Researcher: Which surface of the target, a bacterial PadR N-terminal domain-containing transcription regulator, does this antibody Fv cover?

Target: MLPIERLQKSNTIENLWIYILALLKKRKIYAWEIPAVIEQELGFKPGKITPYRVLYRLEKVGFVKSEIKERRRIYQITEKGQKELKKAKKFYQVVIKWLEN

Starting design: VH: EVQLQESGPSLVKPSQTLSLTCSVTGDSRKVVILSWIRKFPGNKLEYMGYIPSSGRTAYHPSLKSRISITRDTSKNQHYLQLSSVTTEDTATYYCANYSGVYWGEGTLVTVSA VL: DIVLTQSPATLSVTPGDSVSLSCRASQSVSDNLHWYQQKSHESPRLLIKYASTLMSGIPSRFSGSGSGTDFTLSINSVETEDFGMYFCQQGWDFPYTFGGGTKLEIK

A model of the two together, with the target as the first chain:
């Protein structure tokens, strides 16, 4: 596996919580549609189980919240989740600075 | 370089089922979630529903008892069925990708006795 | 359902005028508000995504602003090709909804 391929995997598939928060900042999303929304908006396919495990953890720590709408679970970001997403974006800006001349 | 095209009958009688096909050509990878939208006489737009690649759908609550959105991935086609139509279902029907960047040309369907 | 109210319903202008179109939501849609143009016999054309992001290929005379419930589409120096219908659309909470439209017409 080339180093760039490992970087892509670790920053997309293996670090999915950042992208789930970013998507939920833009709109409410049903749990069942999250994998398709990731593929449509971000261009990569998550694993079938991983998005649901990430959602569960994010809700448990208060970064997202859910409710039942039309007998389906729908998620949205919380203010705490928005602050955490902002920290992640600032971190990527720092990383880019480390790579620049 | 995605092209969407609606096809189907332009005239449907009341109480029948309206059936339309959306054909996706070009880079179909850019259409992961497909939406159906209709525009009524008088410029009112309604977001009818959508279907992601998983096949599970979301439907406008007012249409939920009459609408079916399905897909055939081997043909790159998506289908809209709307049962028990009335003259109030007369509209131009569009398929579009979820982001709203690609739209079909639209097809006028008139419901008339 | 989130109701989007567009005003004015019709806006008559001379080419070269600058205009602003309003879209107000019945509840917050965050930034998830999009603007479409639709000319006669054409499909809708996405102009602005997420309140303020200008889509590729759209002239820079178009701009969008706002968040929450109050949104504006601005056209700086209207050109003859800009006449037609303009719709806002929210994608925050399903069912997604459109505004009633503003017709931009030549005076």
């Amino acid at each position: 596996m080339l180093p760039i391929e490992r970087l892509q995997k670790s920053n997309t598939i293996e670090n999915l919580w950042i992208y789930i928060l970013a998507l939920l900042k833009k709109r409410k999303i049903y749990a069942w549609e999250i994998p398709a929304v990731i593929e449509q908006e971000l261009g990569f396919k998550p694993g079938k189980i991983t998005p649901y495990r990430v959602l569960y953890r994010l809700e448990k720590v208060g970064f997202v919240k859910s409710e039942i709408k039309e007998r389906r679970r729908i998620y949205q970001i919380t203010e705490k989740g928005q602050k955490e997403l902002k920290k992640a974006k600032k971190f990527y800006q720092v990383v880019i600075k480390w790579l620049e001349n | 370089e995605v092209q969407l095209q609606e096809s189907g009958p332009s005239l449907v009688k009341p109480s029948q089922t309206l059936s339309l096909t959306c054909s996706v050509t070009g880079d179909s990878r850019k259409v992961v979630i497909l939406s159906w939208i209709r525009k009524f006489p008088g410029n009112k737009l309604e977001y009818m529903g959508y279907i992601p690649s998983s096949g599970r759908t979301a439907y406008h609550p007012s249409l939920k008892s009459r609408i079916s959105i399905t897909r055939d991935t081997s043909k790159n086609q998506h289908y809209l069925q709307l049962s028990s139509v009335t003259t109030e279902d007369t509209a131009t029907y569009y398929c579009a990708n979820y982001s709203g960047v690609y739209w079909g040309e639209g097809t006028l369907v008139t419901v008339s006795a | 359902d989130i109701v989007l109210t567009q005003s004015p319903a019709t806006l008559s202008v001379t080419p070269g005028d600058s205009v602003s179109l309003s879209c107000r939501a019945s509840q917050s849609v965050s930034d998830n508000l999009h603007w479409y143009q639709q000319k006669s016999h054409e499909s809708p054309r996405l102009l602005i995504k997420y309140a303020s992001t200008l889509m590729s290929g759209i002239p820079s005379r178009f701009s969008g602003s706002g968040s929450g419930t109050d949104f504006t589409l601005s056209i700086n120096s209207v050109e003859t090709e800009d006449f037609g219908m303009y719709f806002c659309q929210q994608g925050w909470d399903f069912p997604y909804t459109f505004g009633g439209g503003t017709k931009l017409e030549i005076k």

Modeller: It covers helices and loops from Lys25 to Gln40, plus a neighbouring patch around Lys69 and Arg72. All structures and outcomes here come from computation, not experiment. Binder residues carry VH or VL, target residues have no prefix, and numbering is sequential along each chain.

Researcher: What does VH Lys30Asn/Ile33His/Thr57Val do? The original backbones hydrogen-bond to Gln40, Gln40 and Arg72 respectively, and the isoleucine rests on Ala36, Val37 and Gln40.

Modeller: It is predicted to be neutral, so the starting design remains the reference, the best so far on which each variant is built. The Gln40 bonds disappear and the histidine only grazes Glu33 and Gln40, while the Arg72 bond survives. Those Gln40 bonds seem dispensable.

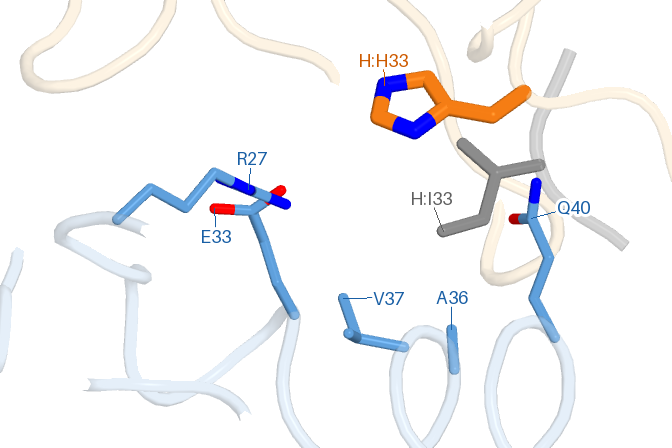
VH Ile33His near Glu33, Ala36 and Gln40, with the old side chain gray, the new one orange and target residues blue. These views use one predicted model apiece and draw its polar contacts as dashes; the text goes by what most predictions agree on, which may be fewer bonds.

Researcher: And VL Gly91Asp/Phe94Ile? The glycine brushes Arg27, and the phenylalanine's backbone bonds to Lys69.

Modeller: Computed binding goes down sharply, with no reliable placement of the antibody. Aspartate may crowd the loop, or branched isoleucine may distort it.

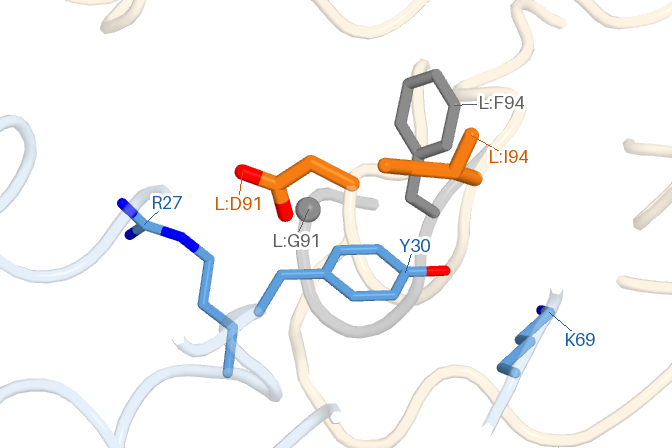
VL Gly91Asp/Phe94Ile with Arg27, Tyr30 and Lys69.

Researcher: VH Arg56 lies against Trp32, near the similarly charged Arg72. What about Arg56Lys?

Modeller: It is predicted to be tolerated. Lysine keeps the Trp32 contact, and any relief from repulsion appears too small to matter.

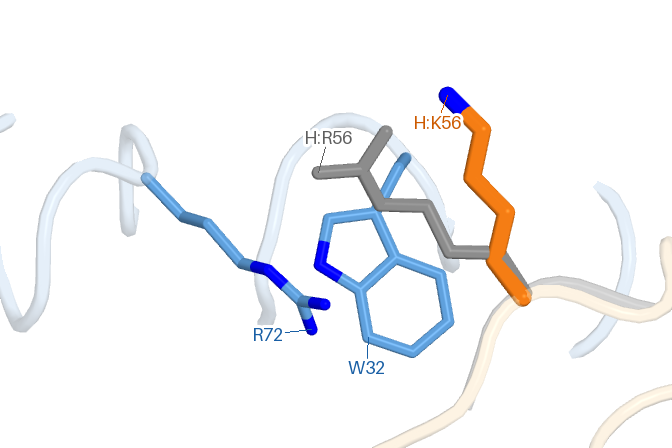
VH Arg56Lys beside Trp32 and Arg72.

Researcher: How about VH Val32Gly with VL Asp93Gln? The valine contacts Ala36, Glu39 and Gln40, and the aspartate forms salt bridges with Lys28 and Lys69.

Modeller: The pair is predicted to impair binding, and no dependable complex emerges. Removing the negative charge between two lysines is a plausible cause, though glycine could also loosen its loop.

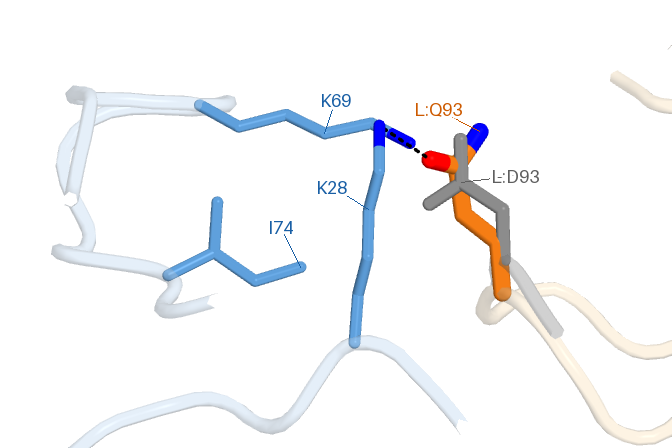
VL Asp93Gln with Lys28, Lys69 and Ile74.

Researcher: VH Ser53 skims Ala36 and Glu39. What does Ser53Tyr change?

Modeller: Computed binding holds level. The ring finds no lasting partner, and the loss of VH Val32's Ala36 contact and VH Ile33's Gln40 bond apparently costs little.

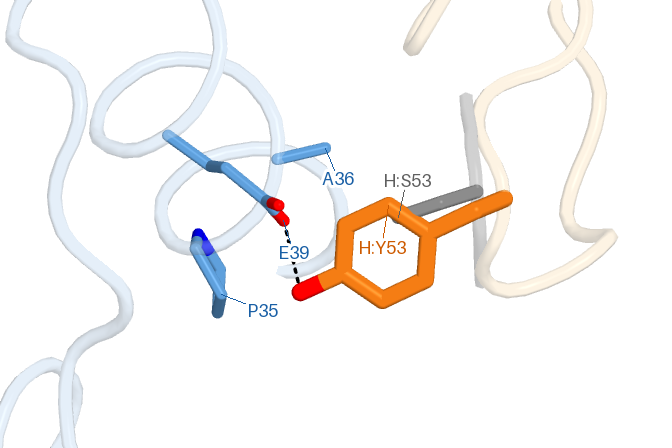
VH Ser53Tyr near Pro35, Ala36 and Glu39.

Researcher: What of VH Ile33Asp, where isoleucine meets Ala36, Val37 and Gln40?

Modeller: It is predicted to be neutral. Aspartate hydrogen-bonds to Gln40 and VH Pro61 reaches Glu70, perhaps offsetting contacts lost by VH Lys30 and VH Val32.

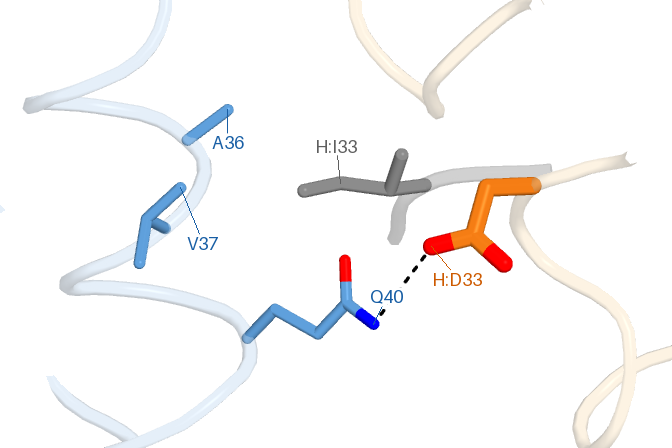
VH Ile33Asp with Ala36, Val37 and Gln40.

Researcher: And VH Val31Ser, at a valine that hardly reaches Gln40?

Modeller: This is a better predicted binder and becomes the reference. Serine has no persistent target contact. VH Pro61 gains Glu70, while VH Lys30 loses its Gln40 bond and VH Val32 leaves Ala36 and Glu39. The previous variant shows the same shifts, so they do not explain the gain.

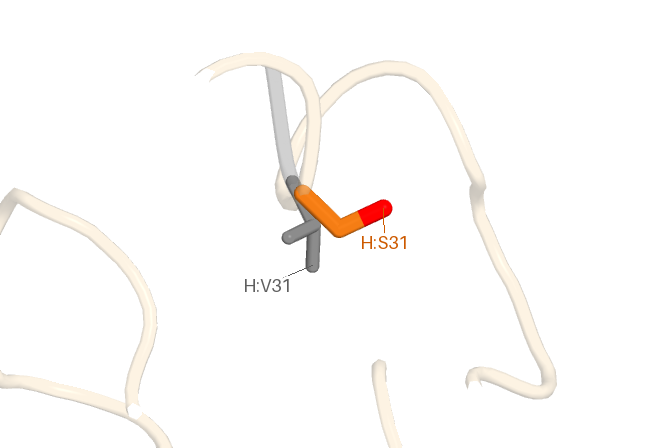
VH Val31Ser, with the old binder laid onto the new pose and no target residue close enough to draw.

Researcher: VH Ser53 now just brushes Ala36. How does Ser53Ile fare?

Modeller: It is predicted to be damaging, despite a new contact with Gln40. Since tyrosine is tolerated here, branching near the backbone is a likelier problem than size.

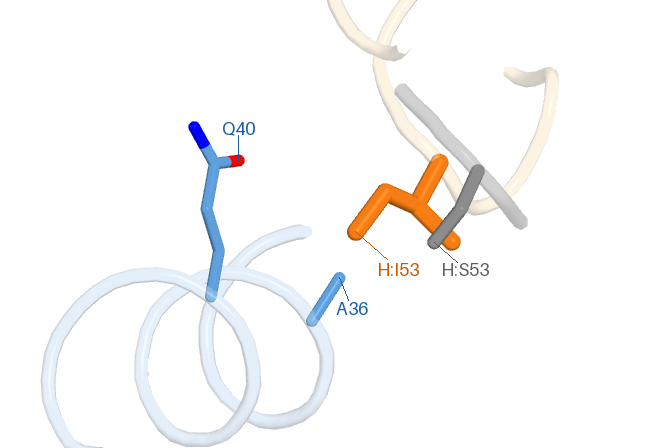
VH Ser53Ile near Ala36 and Gln40.

Researcher: What about VH Ser53Asn at that same serine, with VL Tyr96Asn, whose tyrosine hydrogen-bonds to Arg27?

Modeller: Computed binding goes down. VH Asn53 grazes Gln40 and VL Asn96 loses touch with the target, although VL Phe94 picks up Tyr30. Leaving Arg27 less supported may contribute.

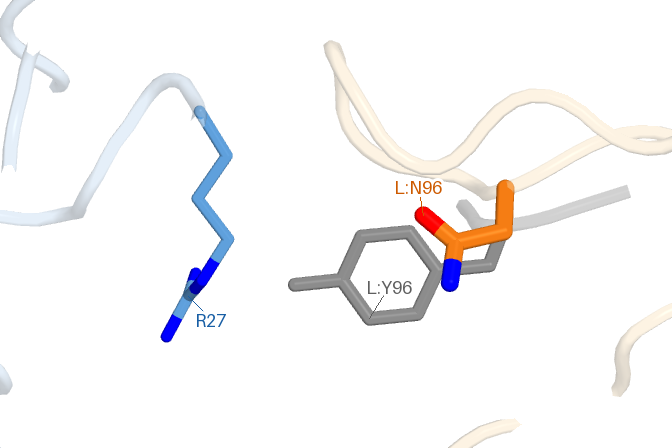
VL Tyr96Asn beside Arg27.

Researcher: And VH Arg56Leu with VL Tyr96Phe, changing partners of Trp32 and Arg27 respectively?

Modeller: That variant is a poorer predicted binder. Leucine still meets Trp32 and phenylalanine lies against Arg27, but without the hydrogen bond. The missing hydroxyl may matter, though the leucine cannot be excluded.

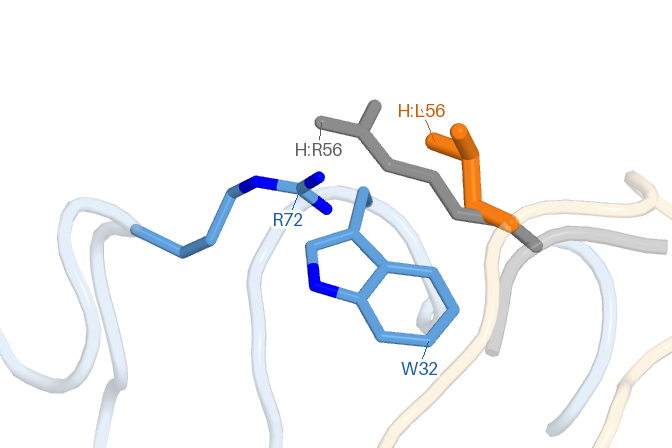
VH Arg56Leu with Trp32 and Arg72.

Researcher: VL Gly91Trp/Tyr96Gln replaces both the glycine skimming Arg27 and the tyrosine bonded to it. What happens?

Modeller: The combination is predicted to be tolerated. Glutamine makes no stable contact, but tryptophan settles against Arg27, so one aromatic ring may stand in for another.

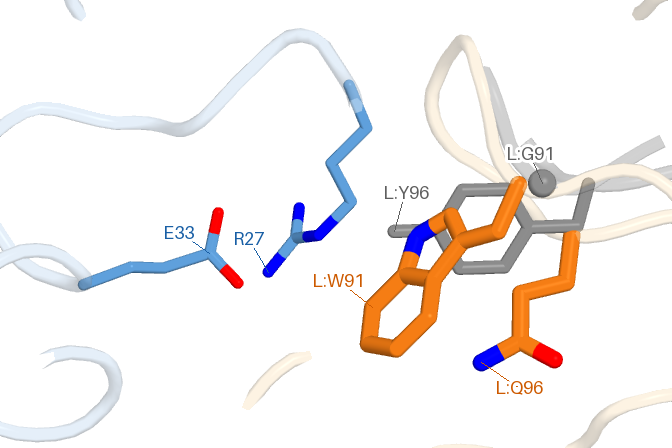
VL Gly91Trp/Tyr96Gln near Arg27 and Glu33.

Researcher: What about VH Pro52Ser/Ala58Pro with VL Phe94Tyr? The original proline rests on Trp32, the alanine grazes Trp32 and Arg72, and the phenylalanine's backbone bonds to Lys69.

Modeller: Computed binding is essentially unchanged. VH Ser52 largely lets go of Trp32 while VH Pro58 engages Tyr30 and Trp32, possibly an even trade. The Lys69 bond persists, and VH Thr57 loses its Arg72 bond.

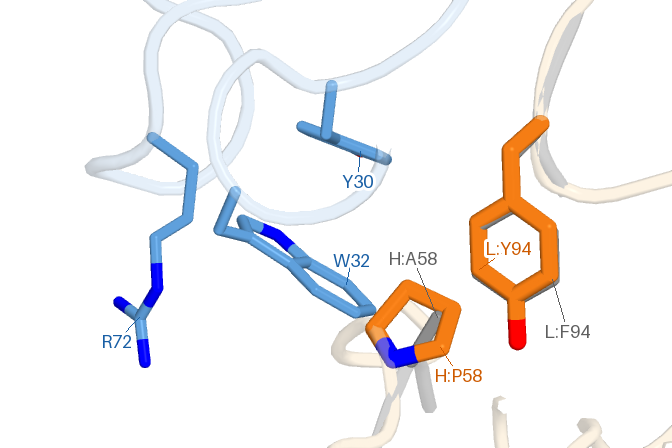
VL Phe94Tyr and VH Ala58Pro with Tyr30, Trp32 and Arg72.

Researcher: And VH Tyr98Phe with VL Ser30Leu? The tyrosine lies against Arg27 and hydrogen-bonds to it, while the serine brushes Lys25.

Modeller: Together they are predicted to improve binding, and both enter the reference. Phenylalanine stays against Arg27 without the bond, leucine skims Lys25 and Gln82, and VL Trp92 gains Gln76. A snugger nonpolar fit is possible, but neither substitution can be credited alone.

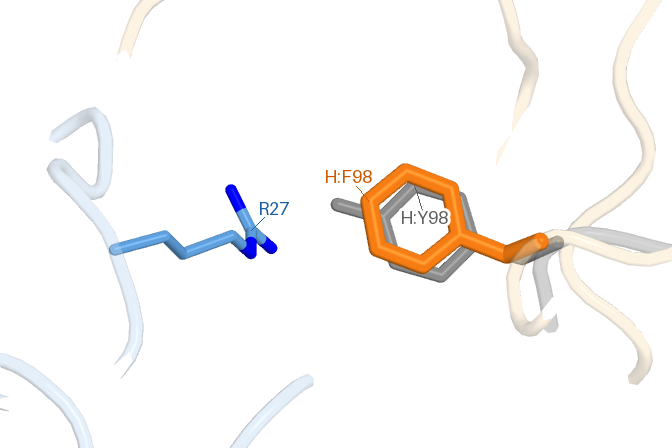
VH Tyr98Phe beside Arg27.

Researcher: VH Ser99 has no regular target partner. What does Ser99Tyr do?

Modeller: It is predicted to be neutral, leaving the reference as it is. Tyrosine touches and hydrogen-bonds to Glu41, perhaps only repaying the cost of displacing water from that carboxylate.

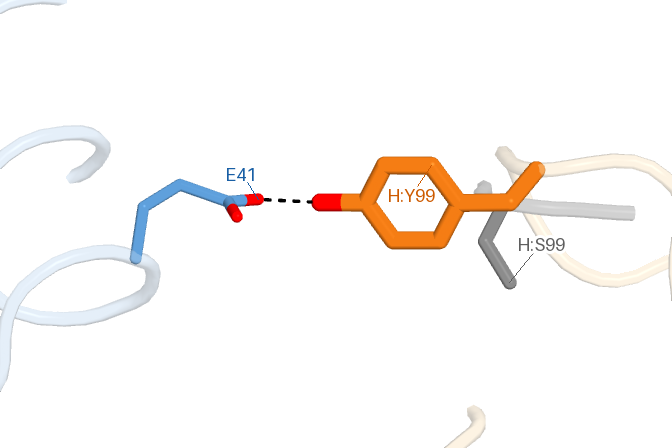
VH Ser99Tyr beside Glu41.

Researcher: And VH Thr57Trp, where the backbone bonds to Arg72?

Modeller: Computed binding stays about the same. The bond remains, probably because a main-chain interaction asks little of the side chain.

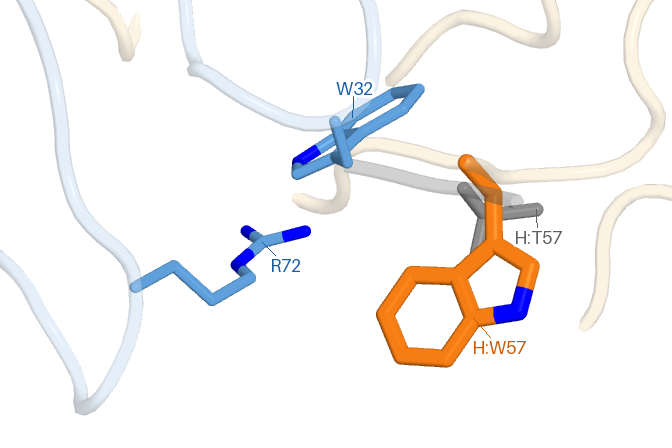
VH Thr57Trp near Trp32 and Arg72.

Researcher: VL Trp92 contacts Lys26, Arg27, Lys28 and Gln76, and pairs backbone to backbone with Lys28. What about Trp92Ser?

Modeller: It is predicted to be strongly deleterious, leaving no trustworthy binding orientation. Serine presumably cannot replace the broad indole surface lying against those long side chains.

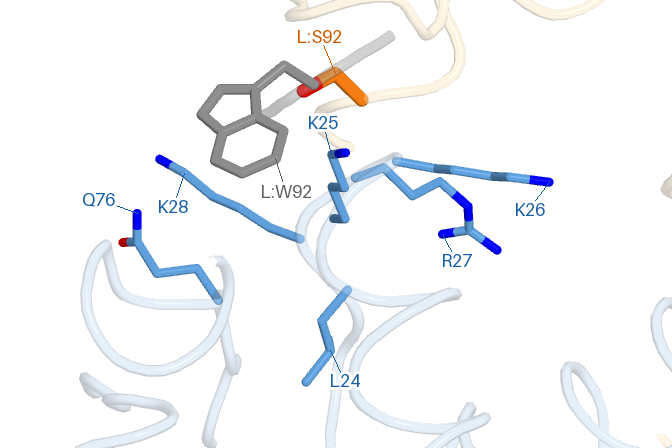
VL Trp92Ser with Lys26, Arg27, Lys28 and Gln76.

Researcher: How does VH Phe98Tyr with VL Leu30Thr fare? The phenylalanine rests on Arg27, and the leucine grazes Lys25 and Gln82.

Modeller: Computed binding goes down. Tyrosine restores the Arg27 hydrogen bond, and threonine just reaches Lys26. This again suggests that the less polar pair fits better, without showing which position matters.

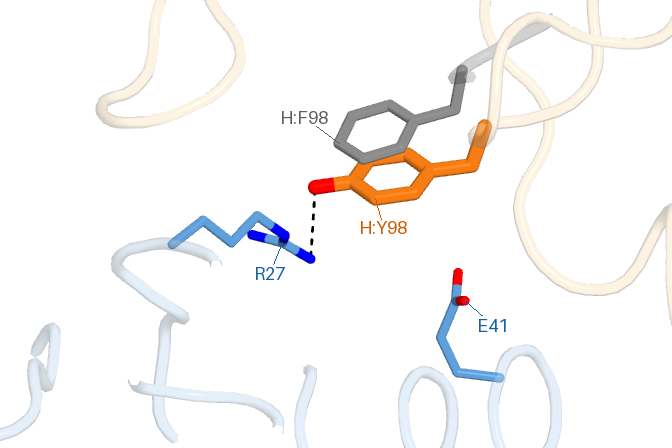
VH Phe98Tyr with Arg27 and Glu41.

Researcher: What about VH Pro52Leu/Ala58Leu/Ser99Tyr? The proline contacts Trp32, the alanine skims Trp32 and Arg72, and the serine has no steady partner.

Modeller: This is predicted to be advantageous and becomes the reference. VH Leu52 spans Trp32, Glu33 and Ala36, VH Leu58 covers Tyr30 and Trp32, and VH Tyr99 bonds to Glu41, while VH Thr57 loses its Arg72 bond. The tyrosine alone is neutral, so fuller hydrophobic enclosure of Trp32 by the leucines is the likelier source.

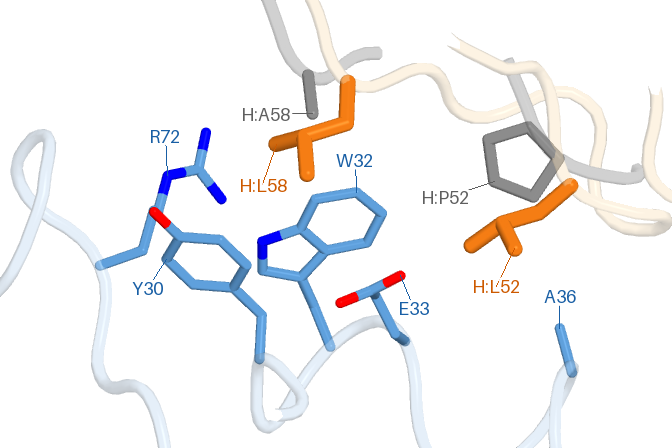
VH Pro52Leu/Ala58Leu with Tyr30, Trp32, Glu33 and Ala36.

Researcher: Which design is best overall?

Modeller: That last one, a far better predicted binder than the start. It carries VH Val31Ser/Pro52Leu/Ala58Leu/Tyr98Phe/Ser99Tyr and VL Ser30Leu.

Final design: VH: EVQLQESGPSLVKPSQTLSLTCSVTGDSRKSVILSWIRKFPGNKLEYMGYILSSGRTLYHPSLKSRISITRDTSKNQHYLQLSSVTTEDTATYYCANFYGVYWGEGTLVTVSA VL: DIVLTQSPATLSVTPGDSVSLSCRASQSVLDNLHWYQQKSHESPRLLIKYASTLMSGIPSRFSGSGSGTDFTLSINSVETEDFGMYFCQQGWDFPYTFGGGTKLEIK

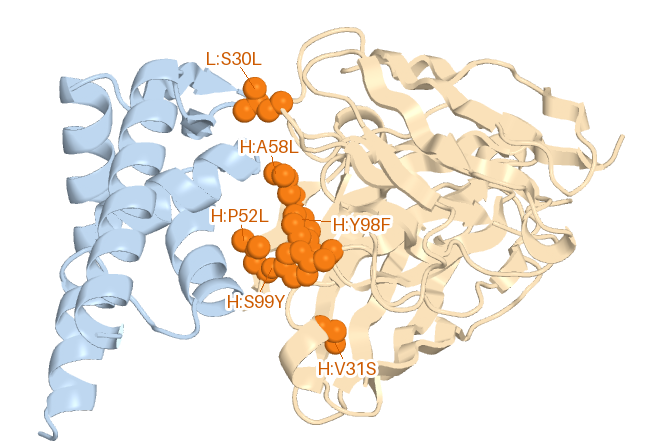
The final complex, with the target pale blue, the binder pale orange and side chains that differ from the start as orange spheres.

Researcher: So what does this target want from a binder?

Modeller: The predictions favor aromatic rings around the basic Lys26 to Lys28 stretch: tryptophan at VL 92 most clearly, a hydrogen-bonding tyrosine at VL 96, and phenylalanine at VH 98 in combination with leucine at VL 30. Around Tyr30 and Trp32, they favor leucines at VH 52 and VH 58. The modelled interface also retains VL Asp93 between Lys28 and Lys69, VH Tyr50 bonded to Glu33, and VH Lys64 paired with Glu70, though the last two are never varied.

They argue against serine at VL 92, isoleucine at VH 53, and VL Gly91Asp/Phe94Ile. Less certainly, because the substitutions come in pairs, they discourage removing the charge at VL 93, or replacing VL Tyr96 without giving Arg27 an additional ring. VH 33 and VH 57 accept quite different side chains, and an extra hydrogen bond alone need not raise predicted binding.